# Reading an Interface One Mutation at a Time

The target is an isochorismatase-like domain-containing protein from Actinomycetes.

Target sequence: MDIERRTPENTAIVMIDYVTGFANVISSQTIPENVAGGRALAQTALTFGVPLVLTMGPKDDPRGVLYSEIAAVVGDHPIVNRGLSFDCFDDEGFEAAVEETGRNHLVFAGLTTEGCITHTILSALRRDYEVSLVVDATASASPAAQAASLARLGSYGVTMTTWLGFASELQRTYANEATIAGFREIQANLPAYGMMNESLANVREILGSR

Starting binder sequence: NKEREIREITENFQYSVKYALEDLENFLEMLKEKYDDDDDDDDDEYEEKKEKLREYYAEYIARKFIEFVRKVEEVLSR

Co-folded model of the target and the binder:
Amino acid sequence: MDIERRTPENTAIVMIDYVTGFANVISSQTIPENVAGGRALAQTALTFGVPLVLTMGPKDDPRGVLYSEIAAVVGDHPIVNRGLSFDCFDDEGFEAAVEETGRNHLVFAGLTTEGCITHTILSALRRDYEVSLVVDATASASPAAQAASLARLGSYGVTMTTWLGFASELQRTYANEATIAGFREIQANLPAYGMMNESLANVREILGSR
Amino acid sequence: NKEREIREITENFQYSVKYALEDLENFLEMLKEKYDDDDDDDDDEYEEKKEKLREYYAEYIARKFIEFVRKVEEVLSR
Repeated sequence: MDIERRTPENTAIVMIDYVTGFANVISSQTIPENVAGGRALAQTALTFGVPLVLTMGPKDDPRGVLYSEIAAVVGDHPIVNRGLSFDCFDDEGFEAAVEETGRNHLVFAGLTTEGCITHTILSALRRDYEVSLVVDATASASPAAQAASLARLGSYGVTMTTWLGFASELQRTYANEATIAGFREIQANLPAYGMMNESLANVREILGSR
Repeated sequence: NKEREIREITENFQYSVKYALEDLENFLEMLKEKYDDDDDDDDDEYEEKKEKLREYYAEYIARKFIEFVRKVEEVLSR
């Protein structure tokens, strides 16, 4: 029962192919759901100081450009532009970027679950990385493709997580003042959480006095 | 919950259009840069390719709208 917790010091986030033209292929979740998950993971990297590997195809790739919602979070963060292989590890730049993180726990998300994500995760497992997949930020061309891919990856011991579940694993407690503001911004990618946090803040102000 | 399903279908279509237009803008910029290398003799070719890109994305968006209508009709028929 050696359950190792993911921490900012042992984990890297790997975000693959969050690109506008590719977004139009997905149907396992809505585009806004995928955007919210991707934005939340980018914010998680910044809030907790987790190394981020951000990658997409060639610069002239007809599959489009990085989601503007992610670009707004990451700013000038380097992008690894890859060649044509489904396996991101076939690209020397990607392999070097992952190795440079010095992390053994890789948290994957992006497009598509059955495509580049699966190929790259299998390659990461062959390289003895510990792997998690952020299921609600990772999308497929169909619900059936999503289900089959998750079952396959789960059979290899890939940990299935969610973008809020992962962020909360890093935050650990609402009492962690260094990161709590960023964590609440991450939560707000789900509107219901944003509304809850506003309500709690208003009630605390009223009860806490004048 | 028909209202929730229709809202999700609508928001998804709105993003499809938003990203299609961002792609069109990006590829129009790439096309302009390709022909900005002082090759004024190719203005007709540039204009023709520019119109082809616009027509492609107009057709793409029209197909997405048809898909959107069909999805809403499916929900309402249940």

The structures and every effect on binding described here are computed, the effects being judged from how a structure prediction model scores the interface; nothing has been measured.

## Trial 1: Y19W

What happens when Y19, on the binder's first helix, becomes the larger aromatic W?

Result: Y19W ranks worse, so the starting design remains the best design so far. Y19 lies against the target's T20, A23, I31, V35 and Y67 and hydrogen-bonds to its E69. With W19, the model gives no placement it trusts. The extra bulk may be hard to fit here.

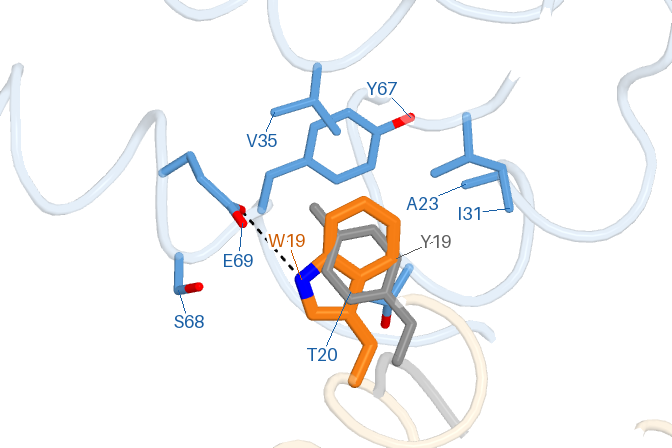
Y19W, with the old side chain in gray, the new one in orange and target residues including T20, I31, Y67 and E69 in blue. These views use one predicted model apiece and draw its polar contacts as dashes; the text goes by what most predictions agree on, which may be fewer bonds.

## Trial 2: D23T + F27V

Further along the same helix, what if D23 loses its charge as T and F27 shrinks to V?

Result: The pair is predicted to bind better, and both mutations are carried forward. T23 keeps the hydrogen bond to the target's T20, and V27 still touches its P62. Nearby, the binder's N26 gains a hydrogen bond to the backbone of D61, and M30 now reaches P62, while Y60 loses its hydrogen bond to N24. The trial cannot say which mutation matters more.

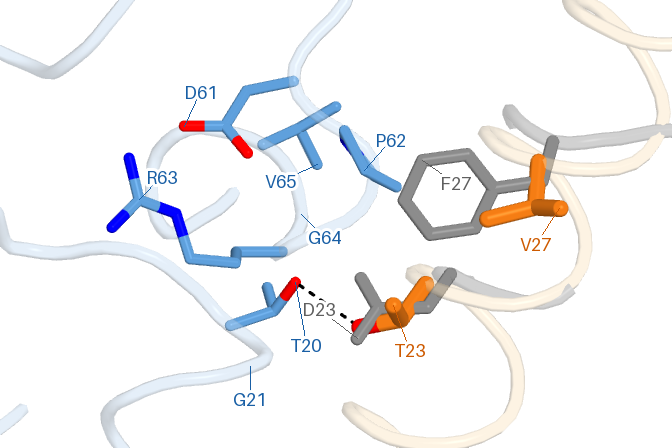
D23T and F27V, shown with target residues including T20, G21, D61 and P62.

## Trial 3: N12M + Y60N

Can polar N12 on helix 1 become oily M while aromatic Y60 on helix 2 becomes small, polar N?

Result: This combination is expected to hurt badly, and the best design so far stands. N12 touches the target's T30 and P32 and hydrogen-bonds to the backbone of I31; Y60 rests on N24. The model cannot place either replacement with confidence. M12 cannot make a side-chain hydrogen bond as N12 does, which may contribute, but the two mutations are not separated.

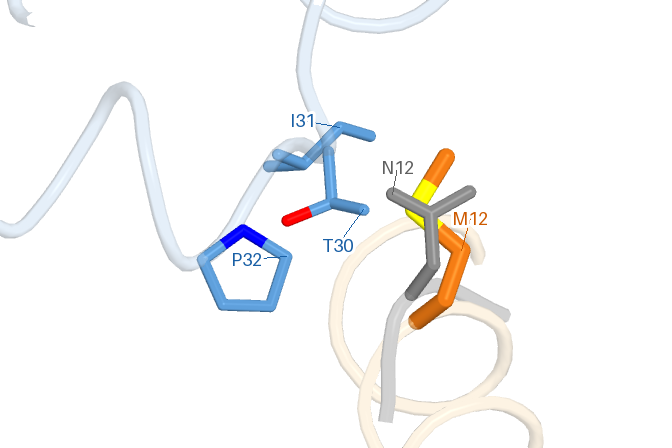
N12M, shown with the target's T30, I31 and P32.

## Trial 4: E11K + A20G + E22R

Three helix 1 positions change together: E11 and E22 swap negative charge for positive, and A20 is trimmed to G. Does the interface notice?

Result: Hardly; the score is about level, and the mutations are not kept. K11 touches the target's P32 just as E11 does, and G20, like A20, only grazes N24. R22 makes firmer contact with T20 and also meets V65, but the binder's Y19 loses its packing against E69. More contact at one position does not improve the whole.

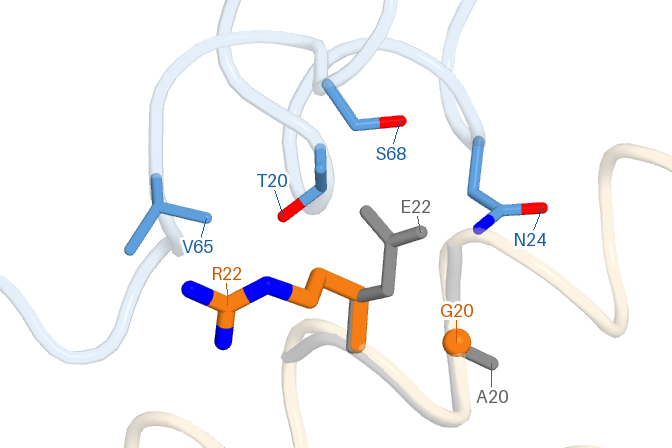
A20G and E22R, shown with the target's T20, N24, V65 and S68.

## Trial 5: E8M + N12F + Y15H

What if three helix 1 residues change at once, with E8 becoming M, N12 becoming F and Y15 becoming H?

Result: The triple is far inferior by the score and is dropped. E8 has no steady contact to lose. N12 has its hydrogen bond to the backbone of the target's I31, while Y15 covers I31, P32 and V35 and hydrogen-bonds to E69. None of the new side chains gets a trustworthy placement. Losing polar N12 and the larger aromatic Y15 may both matter, but the trial cannot divide the blame.

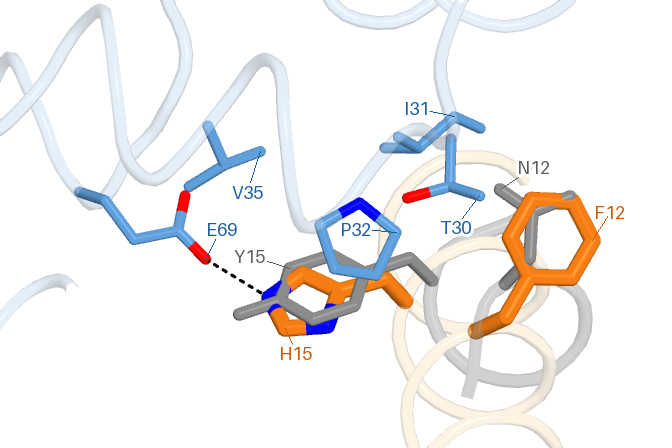
N12F and Y15H, shown with target residues including T30, I31, P32 and E69.

## Trial 6: Y57I

Y57 sits on helix 2, at the margin of the interface. Does swapping its aromatic ring for I make a difference?

Result: Y57I is computed to be unfavorable, so Y57 stays. Y57 only skims the target's P62, and I57 has no steady contact at all. The binder's Y19 also stops packing on E69, and K64 leaves N24. These small losses do not fully explain the drop.

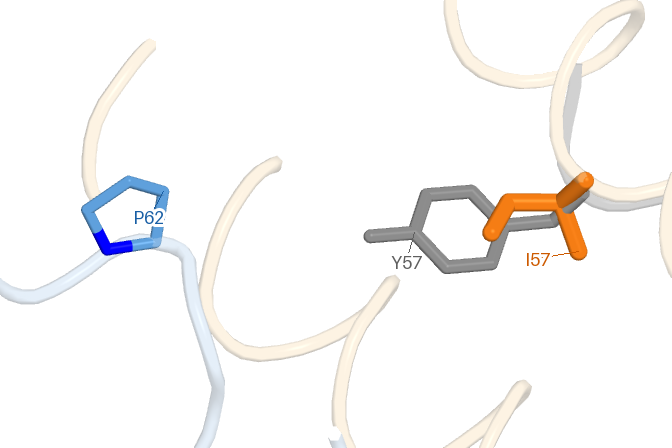
Y57I, shown with the target's P62.

## Trial 7: Y19S

Back at position 19 on helix 1, could a small, polar S do the work of Y?

Result: S19 ranks worse, and Y19 remains. Where Y19 packs broadly, from the target's T20 to its E69, S19 makes only glancing contact with T20, A23, N24 and I31. The hydrogen bond to E69 goes too. New contacts from the binder's K18 to S68 and E22 to T20 do not make up for this, probably because S is too small to cover the same surface.

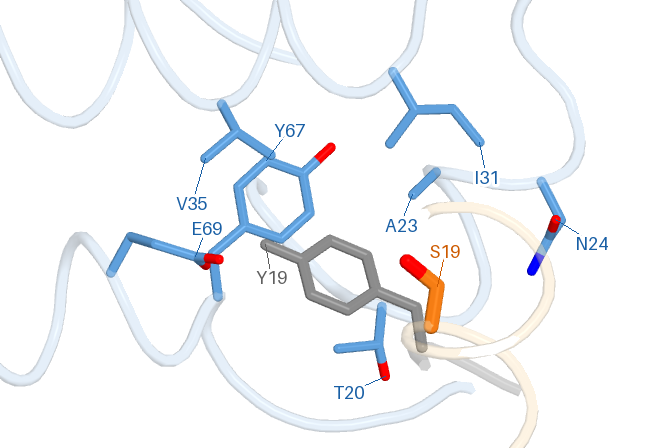
Y19S, shown with target residues including T20, A23, I31 and E69.

## Trial 8: Y15W + Y19Q

What if both helix 1 tyrosines change, Y15 to the bulkier W and Y19 to the polar, non-aromatic Q?

Result: The pair is expected to hurt a great deal and is discarded. Y15 and Y19 together cover the target's I31 and V35, and each hydrogen-bonds to E69. The model is not sure where W15 or Q19 would go. Polar Q may be a poor match for the less polar surface under position 19, though W15 could be equally at fault.

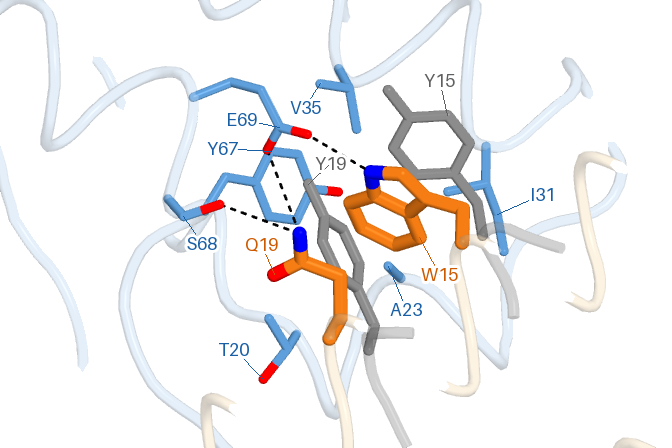
Y15W and Y19Q, shown with target residues including I31, P32, V35 and E69.

## Trial 9: E11R + K18T + T23S

Again on helix 1, how does the binder fare when E11 turns positive, K18 loses its charge as T, and T23 becomes the slightly smaller S?

Result: It fares worse by the score, and none of the three is kept. R11 still touches the target's P32, and S23 still hydrogen-bonds to T20. The clearest direct loss is K18's salt bridge with E69, since T18 has no steady contact. Losing that pairing of opposite charges is a plausible cause, but not an isolated one.

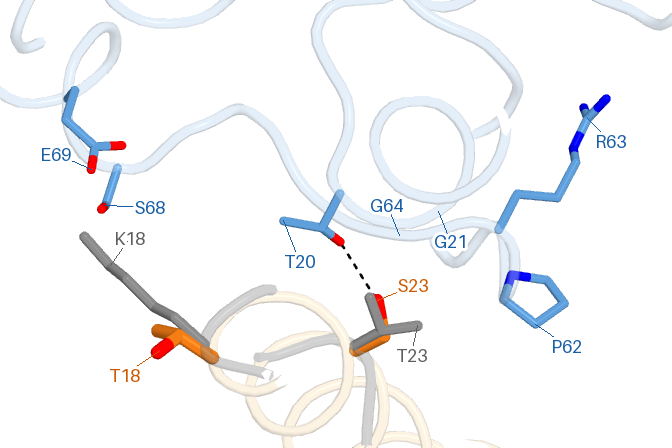
K18T and T23S, shown with target residues including T20, G21, S68 and E69.

## Trial 10: Y19M

What about replacing Y19 with M, which is nonpolar, flexible and not aromatic?

Result: M19 is predicted to bind better and joins the best design so far. It keeps the contacts with the target's T20, A23, I31 and Y67 but gives up V35 and E69, including the hydrogen bond. The binder's Y15 loses its own hydrogen bond to E69, while K18 gains one to S68. M may suit this mostly nonpolar patch by filling it without a rigid ring.

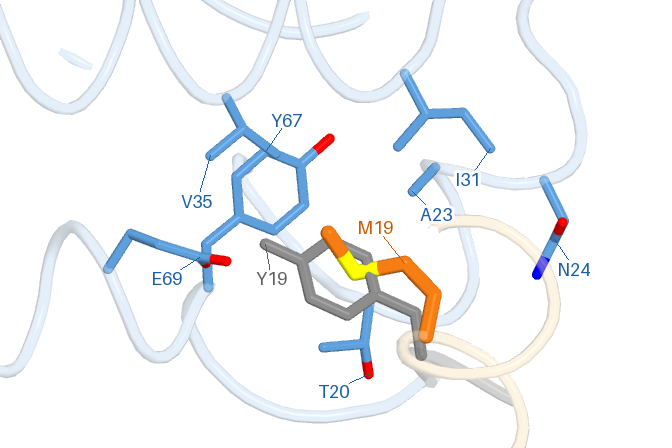
Y19M, shown with target residues including T20, A23, I31 and Y67.

## Trial 11: N12E + Y60F

Can N12 on helix 1 take on a negative charge as E while Y60 on helix 2 loses its hydroxyl as F?

Result: The score barely moves, and the best design so far is unchanged. E12 keeps the hydrogen bond to the backbone of the target's I31 and still touches T30, though it trades P32 for I31. F60 rests on N24 as Y60 does. Keeping the main contacts fits the flat outcome.

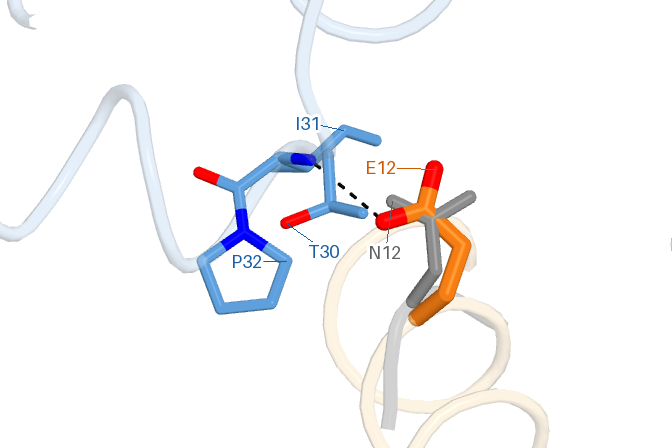
N12E, shown with the target's T30, I31 and P32.

## Trial 12: M19L + N26L

If M suits position 19, would L do as well, with N26 farther along helix 1 also becoming L?

Result: The pair ranks far worse and is rejected. M19 touches the target's T20, A23, I31 and Y67; N26 packs on G64 and V65 and hydrogen-bonds to the backbone of D61. Neither L gets a reliable position. L26 cannot make that side-chain hydrogen bond, a likely cost, but the share due to M19L is unknown.

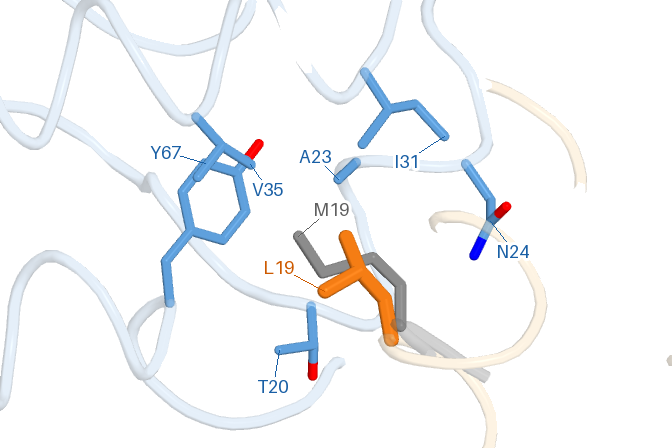
M19L, shown with target residues including T20, A23, I31 and Y67.

## Trial 13: N26H

What if N26 becomes H, which is larger but still polar?

Result: N26H alone comes out about even and is not adopted. H26 keeps the hydrogen bond to the backbone of the target's D61 and the packing on G64 and V65. The matching contacts agree with the matching score.

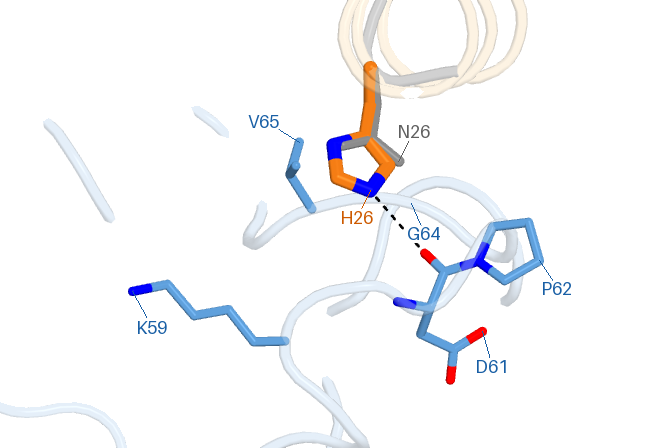
N26H, shown with target residues including D61, P62, G64 and V65.

## Trial 14: N26H + V27Q + M30L

Does N26H fare differently alongside V27Q and M30L, all on helix 1?

Result: This triple is computed to be favorable, and all three mutations are carried forward. H26 keeps its earlier contacts and adds the target's P62. Q27 still packs on P62 and gains a hydrogen bond to its backbone, while L30 holds on to D60 and P62. Since N26H alone is neutral, the gain probably depends on V27Q, M30L or the combination; the new hydrogen bond is one possible source.

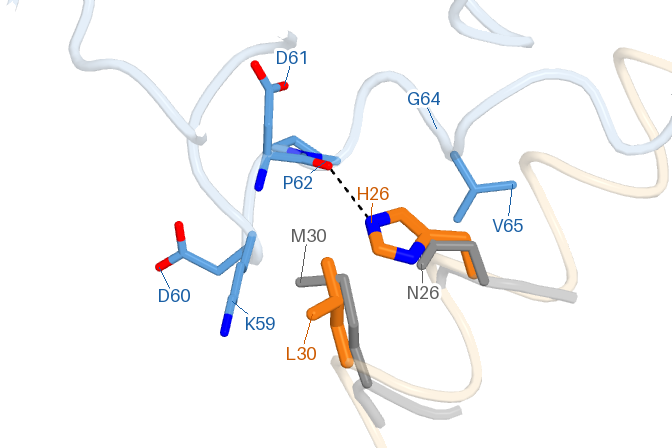
N26H and M30L, shown with target residues including D60, D61, P62 and V65.

## Trial 15: E11D + L30R

On helix 1, what follows when E11 shortens to D and nonpolar L30 becomes positively charged R?

Result: The pair is inferior by the score, so E11 and L30 stay. D11 only skims the target's P32, and R30 touches D60 but loses P62. The opposite charges of R30 and D60 evidently do not rescue the design; weaker contact with the two prolines may be the cost.

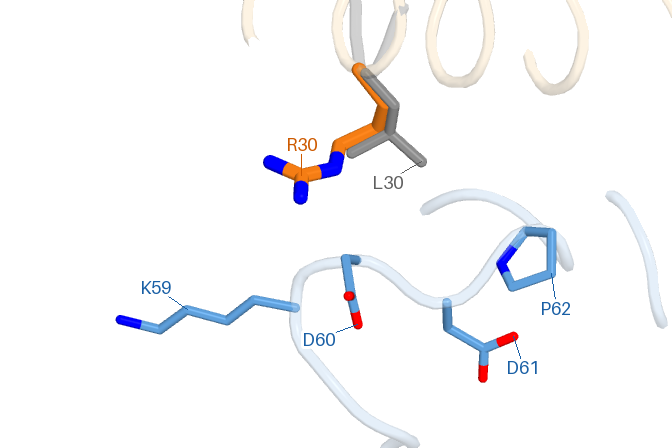
L30R, shown with the target's K59, D60, D61 and P62.

## Trial 16: S16H + Q27D

Can helix 1 accept a much larger H at S16 together with a negative D at Q27?

Result: These mutations are expected to hurt severely and are not kept. S16 hydrogen-bonds to the target's N24 through both its backbone and its side chain, and Q27 hydrogen-bonds to the backbone of P62. The model commits to no clear position for H16 or D27. H16 may be too bulky, but D27 could also be responsible.

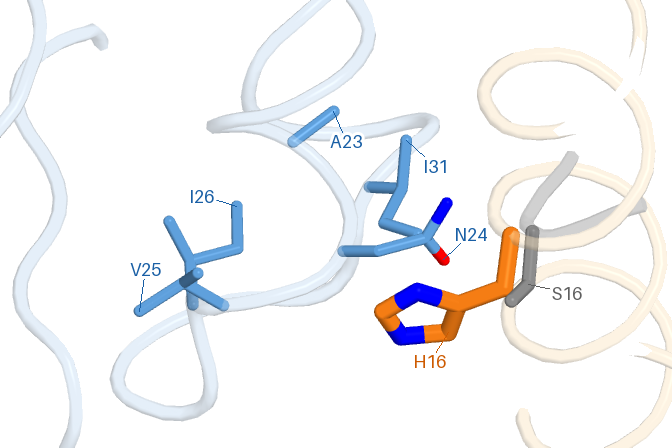
S16H, with the variant laid onto the earlier design's pose and target residues including A23, N24 and I31.

## Trial 17: R54Y

What does turning R54, on helix 2, into aromatic Y do?

Result: Nothing much; R54Y scores about the same and is left out. Neither R54 nor Y54 has a steady contact with the target, which fits the lack of change.

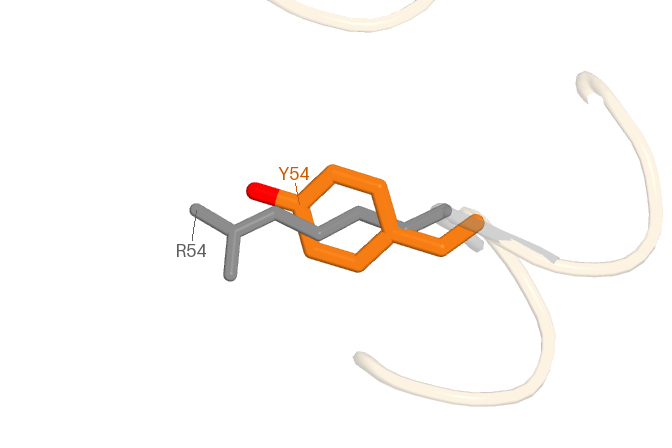
R54Y, with no target residue close enough to be drawn.

## Trial 18: K18R + E22Q + T23E

On helix 1, what if K18 becomes R, E22 loses its charge as Q, and T23 gains a negative charge as E?

Result: The triple is predicted to bind worse, and the best design so far is kept. R18 retains the salt bridge with the target's E69 but loses the hydrogen bond to S68, which Q22 picks up. E23 gives up T23's hydrogen bonds to T20 and the backbone of G21, touching R63 instead. Those lost hydrogen bonds may outweigh the new contact, though the mutations are not tested apart.

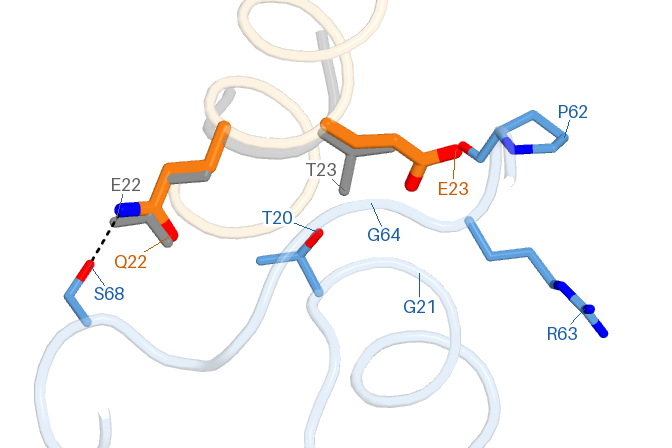
E22Q and T23E, shown with target residues including T20, G21, R63 and S68.

## The Best Design

The overall best carries D23T, Y19M, N26H, F27Q and M30L relative to the start, and is predicted to bind far better than it.

Final binder sequence: NKEREIREITENFQYSVKMALETLEHQLELLKEKYDDDDDDDDDEYEEKKEKLREYYAEYIARKFIEFVRKVEEVLSR

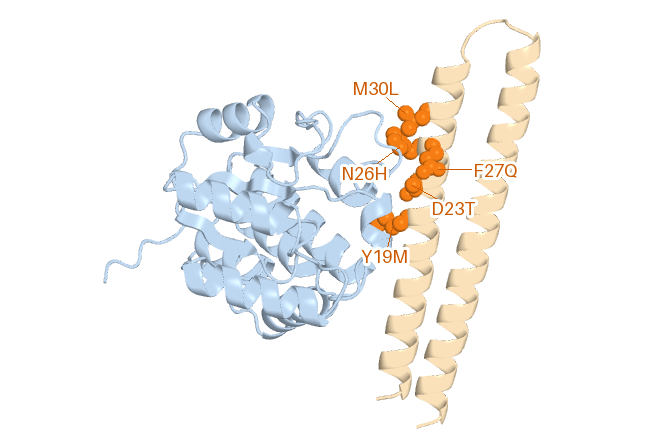
The whole final complex, with the target in pale blue, the binder in pale orange and the side chains that differ from the start as orange spheres.

## What This Target Wants from a Binder

The predictions favor a first helix that carries nearly all the interface. At its center, position 19 wants a flexible, nonpolar side chain that covers the target's T20, A23, I31 and Y67. M does best; W and S each score worse alone, while Q and L appear only in failing pairs.

Beside it, Y15 covers I31, P32 and V35, and it is safest left alone, as both trials that change it go badly. Position 12 wants a polar side chain that can hydrogen-bond to the backbone of I31: N and E serve, while M and F appear only in poor combinations. Small S16 suits N24, and a positive K18 suits E69, though the alternatives there are never tested alone.

Toward the far end of the helix, T23 pairs well with T20 and G21. Position 26 accepts N or H, both able to hydrogen-bond to the backbone of D61. Q27 and L30 work together around P62, and charged replacements at either one occur only in losing pairs.

On the second helix, Y57 is worth keeping even though its contact is slight, while position 54 appears free to vary. The broad caution is against giving up well-matched contacts for extra bulk or charge: a new contact does not guarantee a better predicted binder.